The target is a metal-sensitive transcriptional regulator from Pseudomonadota. The site is a mostly helical surface in the C-terminal half of its chain, where leucine, isoleucine and methionine side chains lie among charged and polar groups.

Target sequence: MSNPCHKKHLVKLNRVTGQVEAIKRMIDDQRYCVDIITQIKAARSALKSIELSILETHMQSCLEKSCQANSKEVLEQRIAEIMKLLRKYQ

Starting design, a 72-residue minibinder: NPSSPGAGSPAGRRKRSILAKIINKIIKIFGKVKKLIHMEDELTEEERKLKKKLIDEIEDLDEEFEAVAKSN

Structure prediction before any mutation:
Amino acid sequence: MSNPCHKKHLVKLNRVTGQVEAIKRMIDDQRYCVDIITQIKAARSALKSIELSILETHMQSCLEKSCQANSKEVLEQRIAEIMKLLRKYQ
Amino acid sequence: NPSSPGAGSPAGRRKRSILAKIINKIIKIFGKVKKLIHMEDELTEEERKLKKKLIDEIEDLDEEFEAVAKSN
């Protein structure tokens, strides 16, 4: 069974690739450091958004599977992995 | 003549409903956390405390989920 829900994240990631190339050009052009840093912060923010969207998509997949689960251990294991990731953002 | 309830496993349906509600709560709270994590460098102290509180609430809900999932 294919899981195409992550392809939308490629579109956003391709945009980040463009942002990084623009930052490289700004450095090469010796642009003002605050402008470069601002663009770096924008790229970091875009990557964080992608990371969180992937986690959210995974959580939604867990909900779909929990309605069909035949095993307590499978449900508990999938939620446990999500919680490990969330604790890293504290 | 069965006098005891039990046919059709109503407890199993109620348990799955409770588990689904817990997961939906987790997803809703994650939406709020996602916004706060996204703004990491721009958070006020109050927003940092809220982020921590919301992540703690997800952890509490996960513990509730496990307790319900393991119950008979």
């Amino acid at each position: 069974m294919s899981n195409p829900c992550h392809k939308k994240h490629l579109v956003k990631l391709n945009r980040v690739t463009g942002q990084v190339e623009a930052i490289k050009r700004m450095i090469d052009d010796q642009r003002y450091c605050v402008d470069i840093i601002t663009q770096i912060k924008a790229a970091r923010s875009a990557l964080k958004s992608i990371e969180l969207s992937i986690l959210e998509t995974h959580m939604q997949s867990c909900l779909e599977k929990s309605c069909q689960a035949n095993s307590k251990e499978v449900l508990e294991q999938r939620i446990a992995e999500i919680m490990k990731l969330l604790r890293k953002y504290q | 003549n069965p006098s005891s309830p039990g046919a059709g496993s109503p407890a199993g349906r109620r348990k799955r409903s409770i588990l689904a509600k817990i997961i939906n709560k987790i997803i809703k709270i994650f939406g709020k956390v996602k916004k706060l994590i996204h703004m990491e460098d721009e958070l006020t102290e109050e927003e940092r405390k809220l982020k921590k509180k919301l992540i703690d609430e997800i952890e509490d809900l996960d513990e509730e989920f496990e307790a319900v999932a393991k119950s008979n």

All structures here were computed, and every effect on binding was estimated from the modelled interface, not measured.

The starting binder met the site with two helices. On its first helix, Ile23, Ile27, Phe30 and Ile37 covered a strip that included the target's Leu52, Leu55, Met59 and Leu63. On its second, Ile55, Ile58, Asp62 and Phe65 lay along the target from Gln90 back to Leu75. Each step made a single substitution in the incumbent, the best design up to that point.

The first step, p.Glu59Leu in the binder's second helix, had a large positive predicted effect. The glutamate had only grazed the target's Met83 and Arg87, whereas leucine settled against both. A nonpolar side chain probably suited the methionine and the aliphatic stem of the arginine better than a carboxylate did. Contacts also appeared farther away, including a hydrogen bond from binder Arg16 to the backbone of target Cys67. This variant became the incumbent.

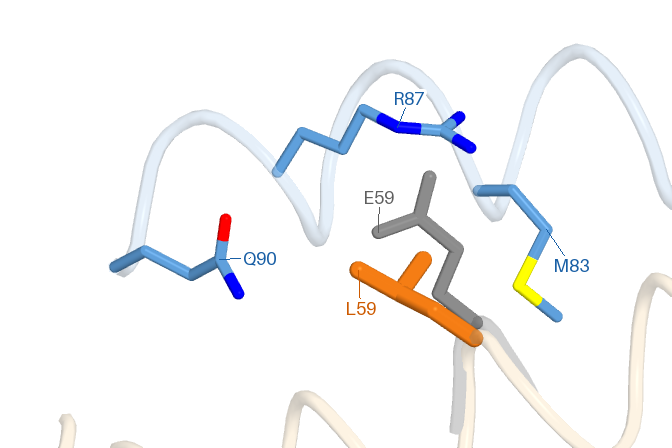
The p.Glu59Leu substitution beside target Met83, Arg87 and Gln90, with the old side chain in gray, the new one in orange and target residues in blue. The close-ups each come from a single predicted structure, whose polar contacts are dashed; some don't hold up in repeat predictions, and the text doesn't count them.

With p.Lys34Met, in the first helix, the design came out behind in the prediction. Lysine had rested against target Leu52 and Glu56 and formed a salt bridge with the latter. Methionine lay against target Leu55 and Tyr89 instead, the pose shifted, and binder Arg16 let go of target Cys67. The charge pair may have helped hold the helix in register, which a neutral side chain could not do in the same way.

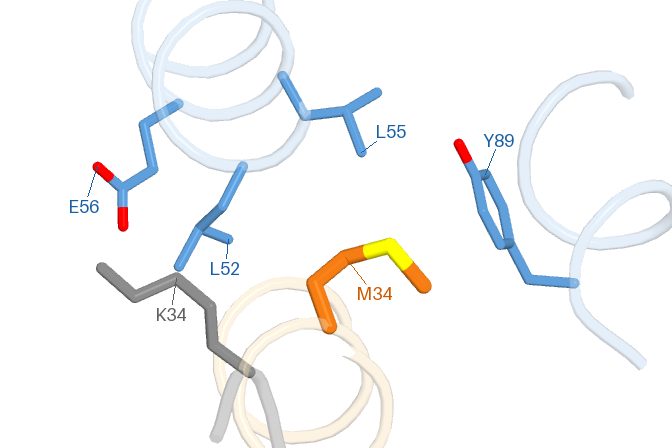
Binder p.Lys34Met with target Leu52, Leu55, Glu56 and Tyr89.

The substitution p.Asp56Ser, in the second helix, left the prediction essentially unchanged. The aspartate's hydrogen bond to target Gln90 disappeared and serine found no lasting partner, while binder Glu40 gained a salt bridge to target Lys48. Either the hydrogen bond was worth little or the new pair made up for it. The incumbent kept Asp56.

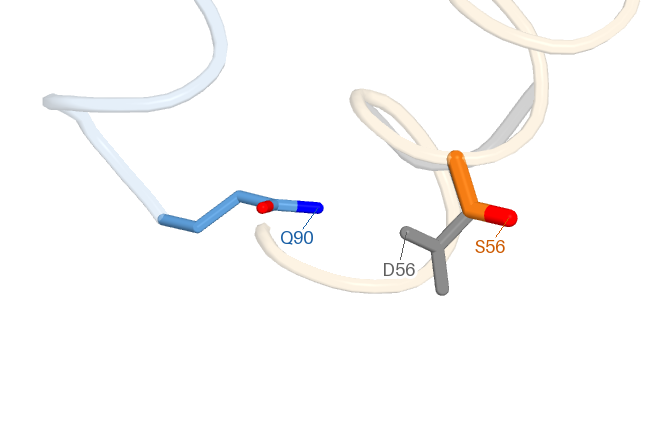
Binder p.Asp56Ser near target Gln90.

For p.Ile58Ala, also in the second helix, the predicted effect was strongly negative. Isoleucine had leaned on target Met83, and with alanine the binder could no longer be placed reliably. That left no new contacts to read, but a methyl group probably could not fill the hydrophobic space the isoleucine had occupied.

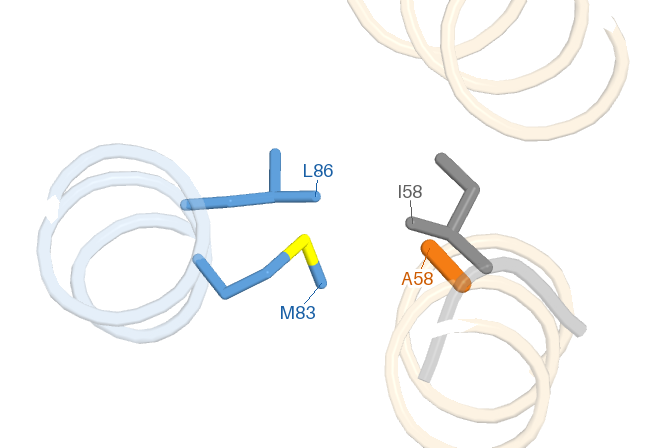
Target Met83 and Leu86 around binder p.Ile58Ala.

Next, p.Glu40Tyr, in the loop between the binder's helices, came out far behind in the prediction. Glutamate had formed a salt bridge with target Arg44, and the tyrosine variant gave no trustworthy arrangement of the complex. Loss of the charge pair is a plausible cause, although a bulky ring might also have disturbed the loop.

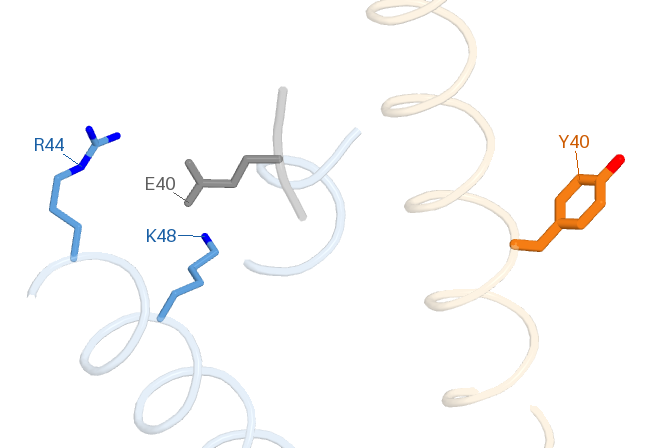
Binder p.Glu40Tyr, superimposed on the earlier design's pose, with target Arg44 and Lys48.

Back in the second helix, p.Ile55Val had a large negative predicted effect. Isoleucine had reached both Tyr89 and Gln90 of the target, but valine kept only Gln90, and binder Ile23 also lost touch with target Ile79. Valine is just one carbon smaller, so the size of the penalty suggests that reaching the tyrosine mattered for seating the helix.

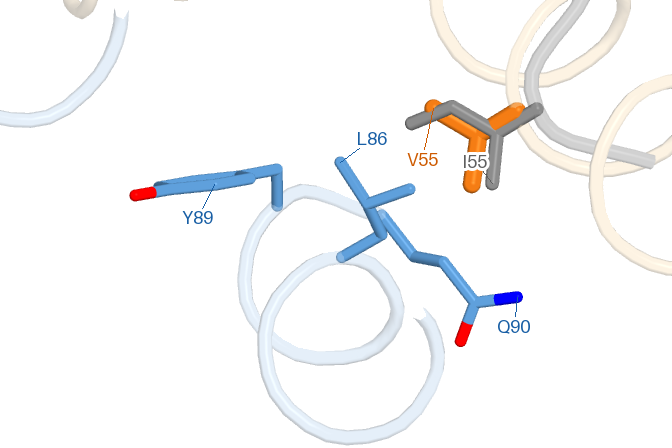
Binder p.Ile55Val alongside target Leu86, Tyr89 and Gln90.

Near the end of that helix, p.Ala69Tyr came out level with the incumbent. Alanine had touched target Glu76 and made a backbone hydrogen bond to target Lys72. Tyrosine kept the Glu76 contact and hydrogen-bonded to the target backbone at Lys72 and Glu73, but binder Arg16 parted from target Cys67. The gains and losses may have cancelled, and the substitution was not kept.

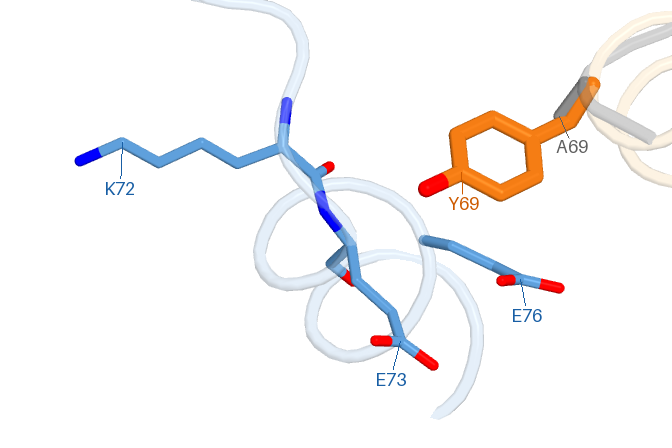
Binder p.Ala69Tyr with target Lys72, Glu73 and Glu76.

The predicted effect of p.Asn24Pro, in the first helix, was neutral. Asparagine had rested on target Leu63, while proline made no consistent contact. Nearby, binder Leu19, Ile23 and Ile26 picked up target Cys67, Glu64 and Met59 respectively, as binder Ala7 and Arg16 lost contacts. Proline usually strains a helix, so this redistribution may have masked a cost. Asn24 stayed.

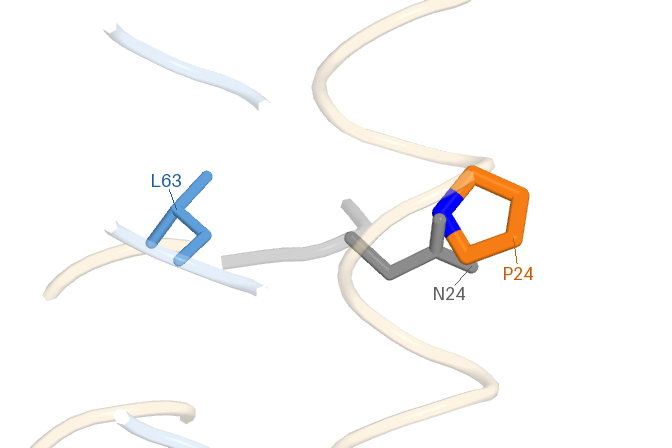
Binder p.Asn24Pro next to target Leu63.

In the binder's N-terminal loop, p.Ala7Leu made no appreciable difference to the prediction. Alanine had touched the target's Ala69, and leucine extended that contact to target Lys72. Extra packing from a probably mobile loop seemed to be worth little, and the incumbent stood.

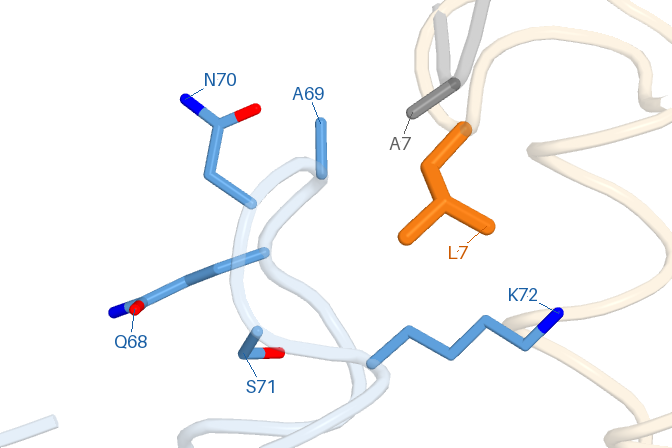
Binder p.Ala7Leu beside the target segment from Gln68 to Lys72.

The first-helix substitution p.Ile27Met came out ahead in the prediction. Isoleucine had covered target Met59, Gln60 and Leu63; methionine kept Met59 and Gln60 and exchanged Leu63 for Glu56. Binder Ile26 took up target Leu63, and binder Leu19 and Ile23 gained target Cys67 and Glu64. Binder Lys15 no longer sat near the like charge of target Lys72, though binder Ala7 and Arg16 lost contacts. The flexible, unbranched side chain may have let the helix settle more comfortably. Met27 joined Leu59 in the incumbent.

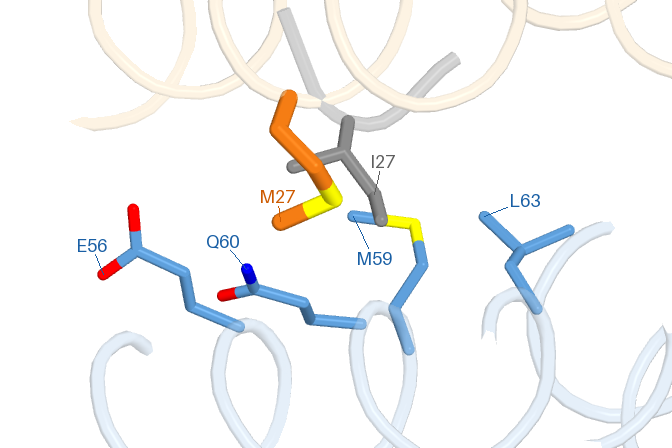
Binder p.Ile27Met among target Glu56, Met59, Gln60 and Leu63.

Returning to binder position 59, p.Leu59Phe had a negative predicted effect. The ring met the same target residues as leucine, Met83 and Arg87, while binder His38 lost its packing against target Ser45. Taken with the earlier glutamate, this suggests that the position favored a nonpolar side chain of moderate size, and that a rigid ring fitted less well.

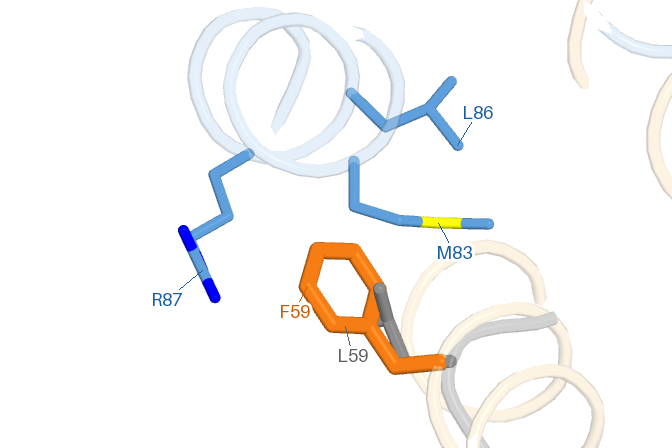
Target Met83, Leu86 and Arg87 around binder p.Leu59Phe.

With p.Lys51Arg, in the second helix, the prediction hardly moved. Lysine had hydrogen-bonded to the backbone of target Tyr89 and lain against Gln90, and arginine bonded to the backbone of both. Either long, positive donor apparently served at this end of the target chain, and lysine was retained.

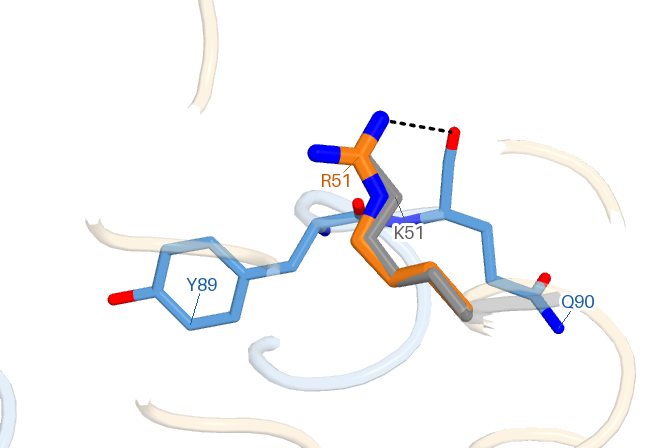
Binder p.Lys51Arg at target Tyr89 and Gln90.

The charge reversal p.Glu66Arg, farther along that helix, tied with the incumbent in the prediction. Glutamate had only brushed target Ile79, and arginine made similarly glancing contact with target Glu76, Ile79 and Ala80. No salt bridge to Glu76 appeared, which may be why the sign of the charge mattered so little. The substitution was not carried forward.

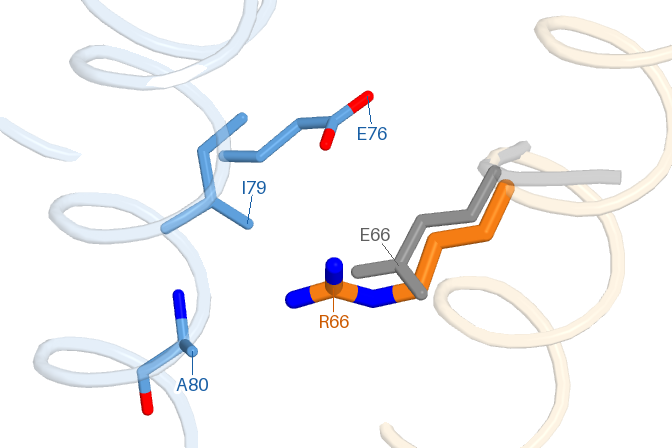
Binder p.Glu66Arg with target Glu76, Ile79 and Ala80.

In the first helix, p.Ile23Met had a neutral predicted effect. Isoleucine had already lain against target Leu63 and Glu64, and methionine added Cys67. Binder Leu19 was in contact with that cysteine in the incumbent, so the extra reach may have been redundant. Ile23 remained.

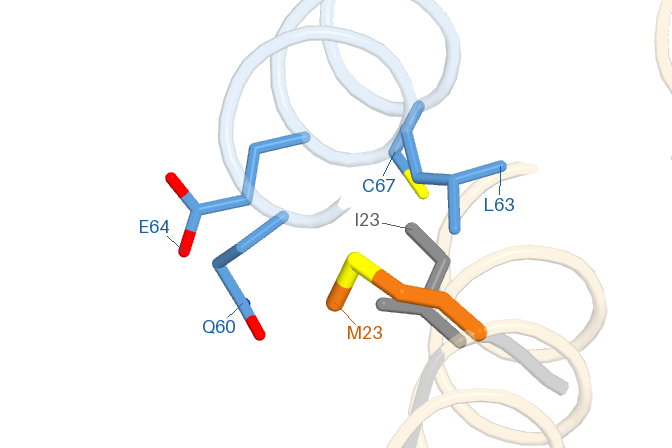
Binder p.Ile23Met facing target Gln60, Leu63, Glu64 and Cys67.

The step p.Ile58Ser put the design far behind in the prediction. In this incumbent, the second-helix isoleucine sat against target Met83 and Leu86, and with serine the model gave no dependable placement of the binder. Since alanine had done the same, the likeliest common cause was the loss of hydrophobic bulk, whether or not the small replacement was polar.

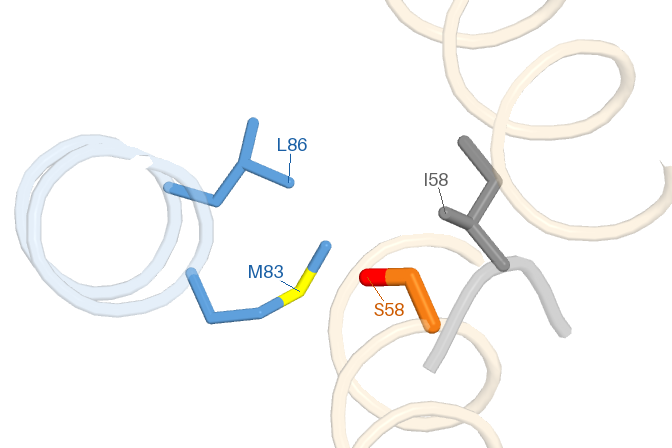
Binder p.Ile58Ser beside target Met83 and Leu86.

Toward the end of the first helix, p.His38Leu came out about even in the prediction. Histidine had hydrogen-bonded to the side chain and backbone of target Ser45 and touched Lys48 and Ser49. Leucine gave up Ser45, kept the other partners and reached target Leu52. Nonpolar packing seems to have compensated for the hydrogen bonds, and the incumbent kept its histidine.

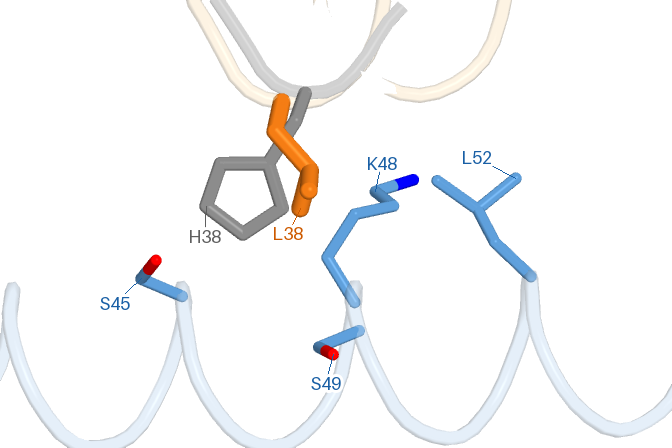
Binder p.His38Leu with target Ser45, Lys48, Ser49 and Leu52.

For p.Asp62Leu, in the second helix, the predicted effect was positive. Aspartate had touched only target Met83, whereas leucine nestled among target Leu63, Ile79, Ile82 and Met83. Its neighbors adjusted: binder Leu59, Phe65 and Glu66 gained target Leu86, Ile79 and Leu75 respectively, and binder Ile58 lost Met83. A carboxylate is costly to bury, and leucine probably both removed that cost and filled the nonpolar patch. The incumbent now carried Leu62 as well.

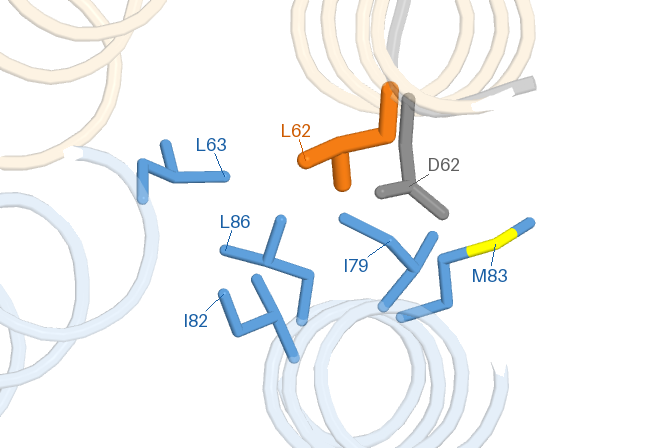
Binder p.Asp62Leu among target Leu63, Ile79, Ile82, Met83 and Leu86.

The substitution p.Phe30Tyr, in the first helix, left the prediction about where it was. Both rings lay against target Leu55, Glu56, Met59 and Leu86. Tyrosine added a hydrogen bond to the backbone of target Leu52, while binder Lys34 lost its packing against Glu56. The shared ring apparently did most of the work, and Phe30 was kept.

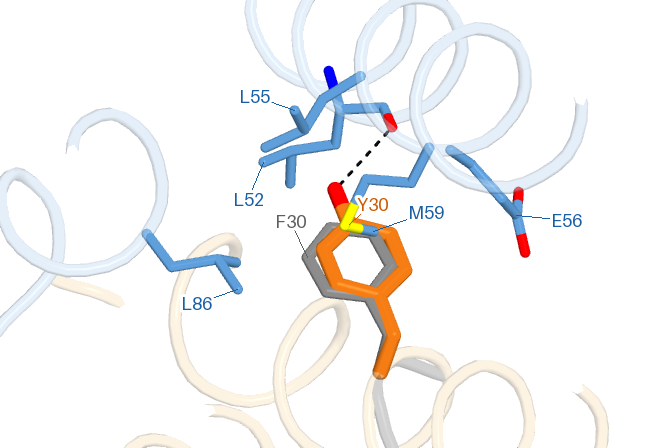
Binder p.Phe30Tyr with target Leu52, Leu55, Glu56, Met59 and Leu86.

The best design overall combined p.Ile27Met, p.Glu59Leu and p.Asp62Leu. It came out far ahead of the start in the prediction, and its interface was modelled with confidence.

Final sequence: NPSSPGAGSPAGRRKRSILAKIINKIMKIFGKVKKLIHMEDELTEEERKLKKKLIDEILDLLEEFEAVAKSN

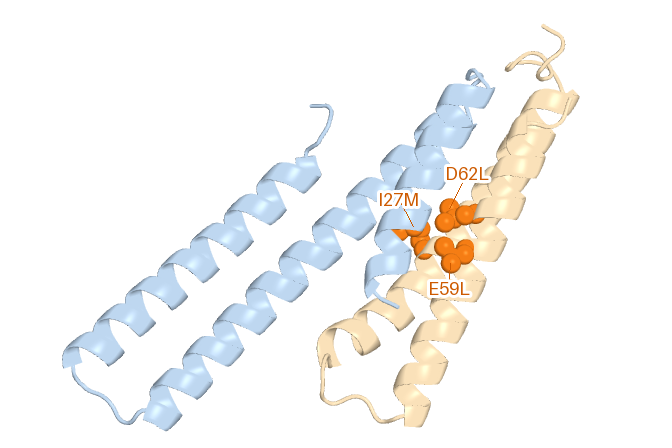
The whole final complex, with the target in pale blue, the binder in pale orange and the side chains that differ from the start as orange spheres.

Against this target, the predictions favored a continuous aliphatic face on the binder's second helix. Leucine did better than an acidic residue at both 59 and 62, facing the patch around target Met83. Isoleucine at 55, reaching target Tyr89, and at 58, beside target Leu86, tolerated none of the smaller replacements tried. On the binder's first helix, the predictions favored a flexible methionine at 27 and accepted either phenylalanine or tyrosine at 30, both positions lying over target Met59. Around this nonpolar core they favored complementary charges, with binder Lys34 for target Glu56 and binder Glu40 for target Arg44, although the latter pair was seen in an earlier incumbent and was not among the final contacts.

The changes to avoid, by the same predictions, were shrinking binder residues 55 or 58, placing phenylalanine at 59, and trading the charges at 34 or 40 for large neutral side chains. Binder positions 7, 23, 24, 38, 51, 56, 66 and 69 each accepted the substitution tried without benefit. Extra hydrogen bonds brought no clear gain in predicted binding, which improved when nonpolar side chains of suitable size and shape met the target's hydrophobic surface.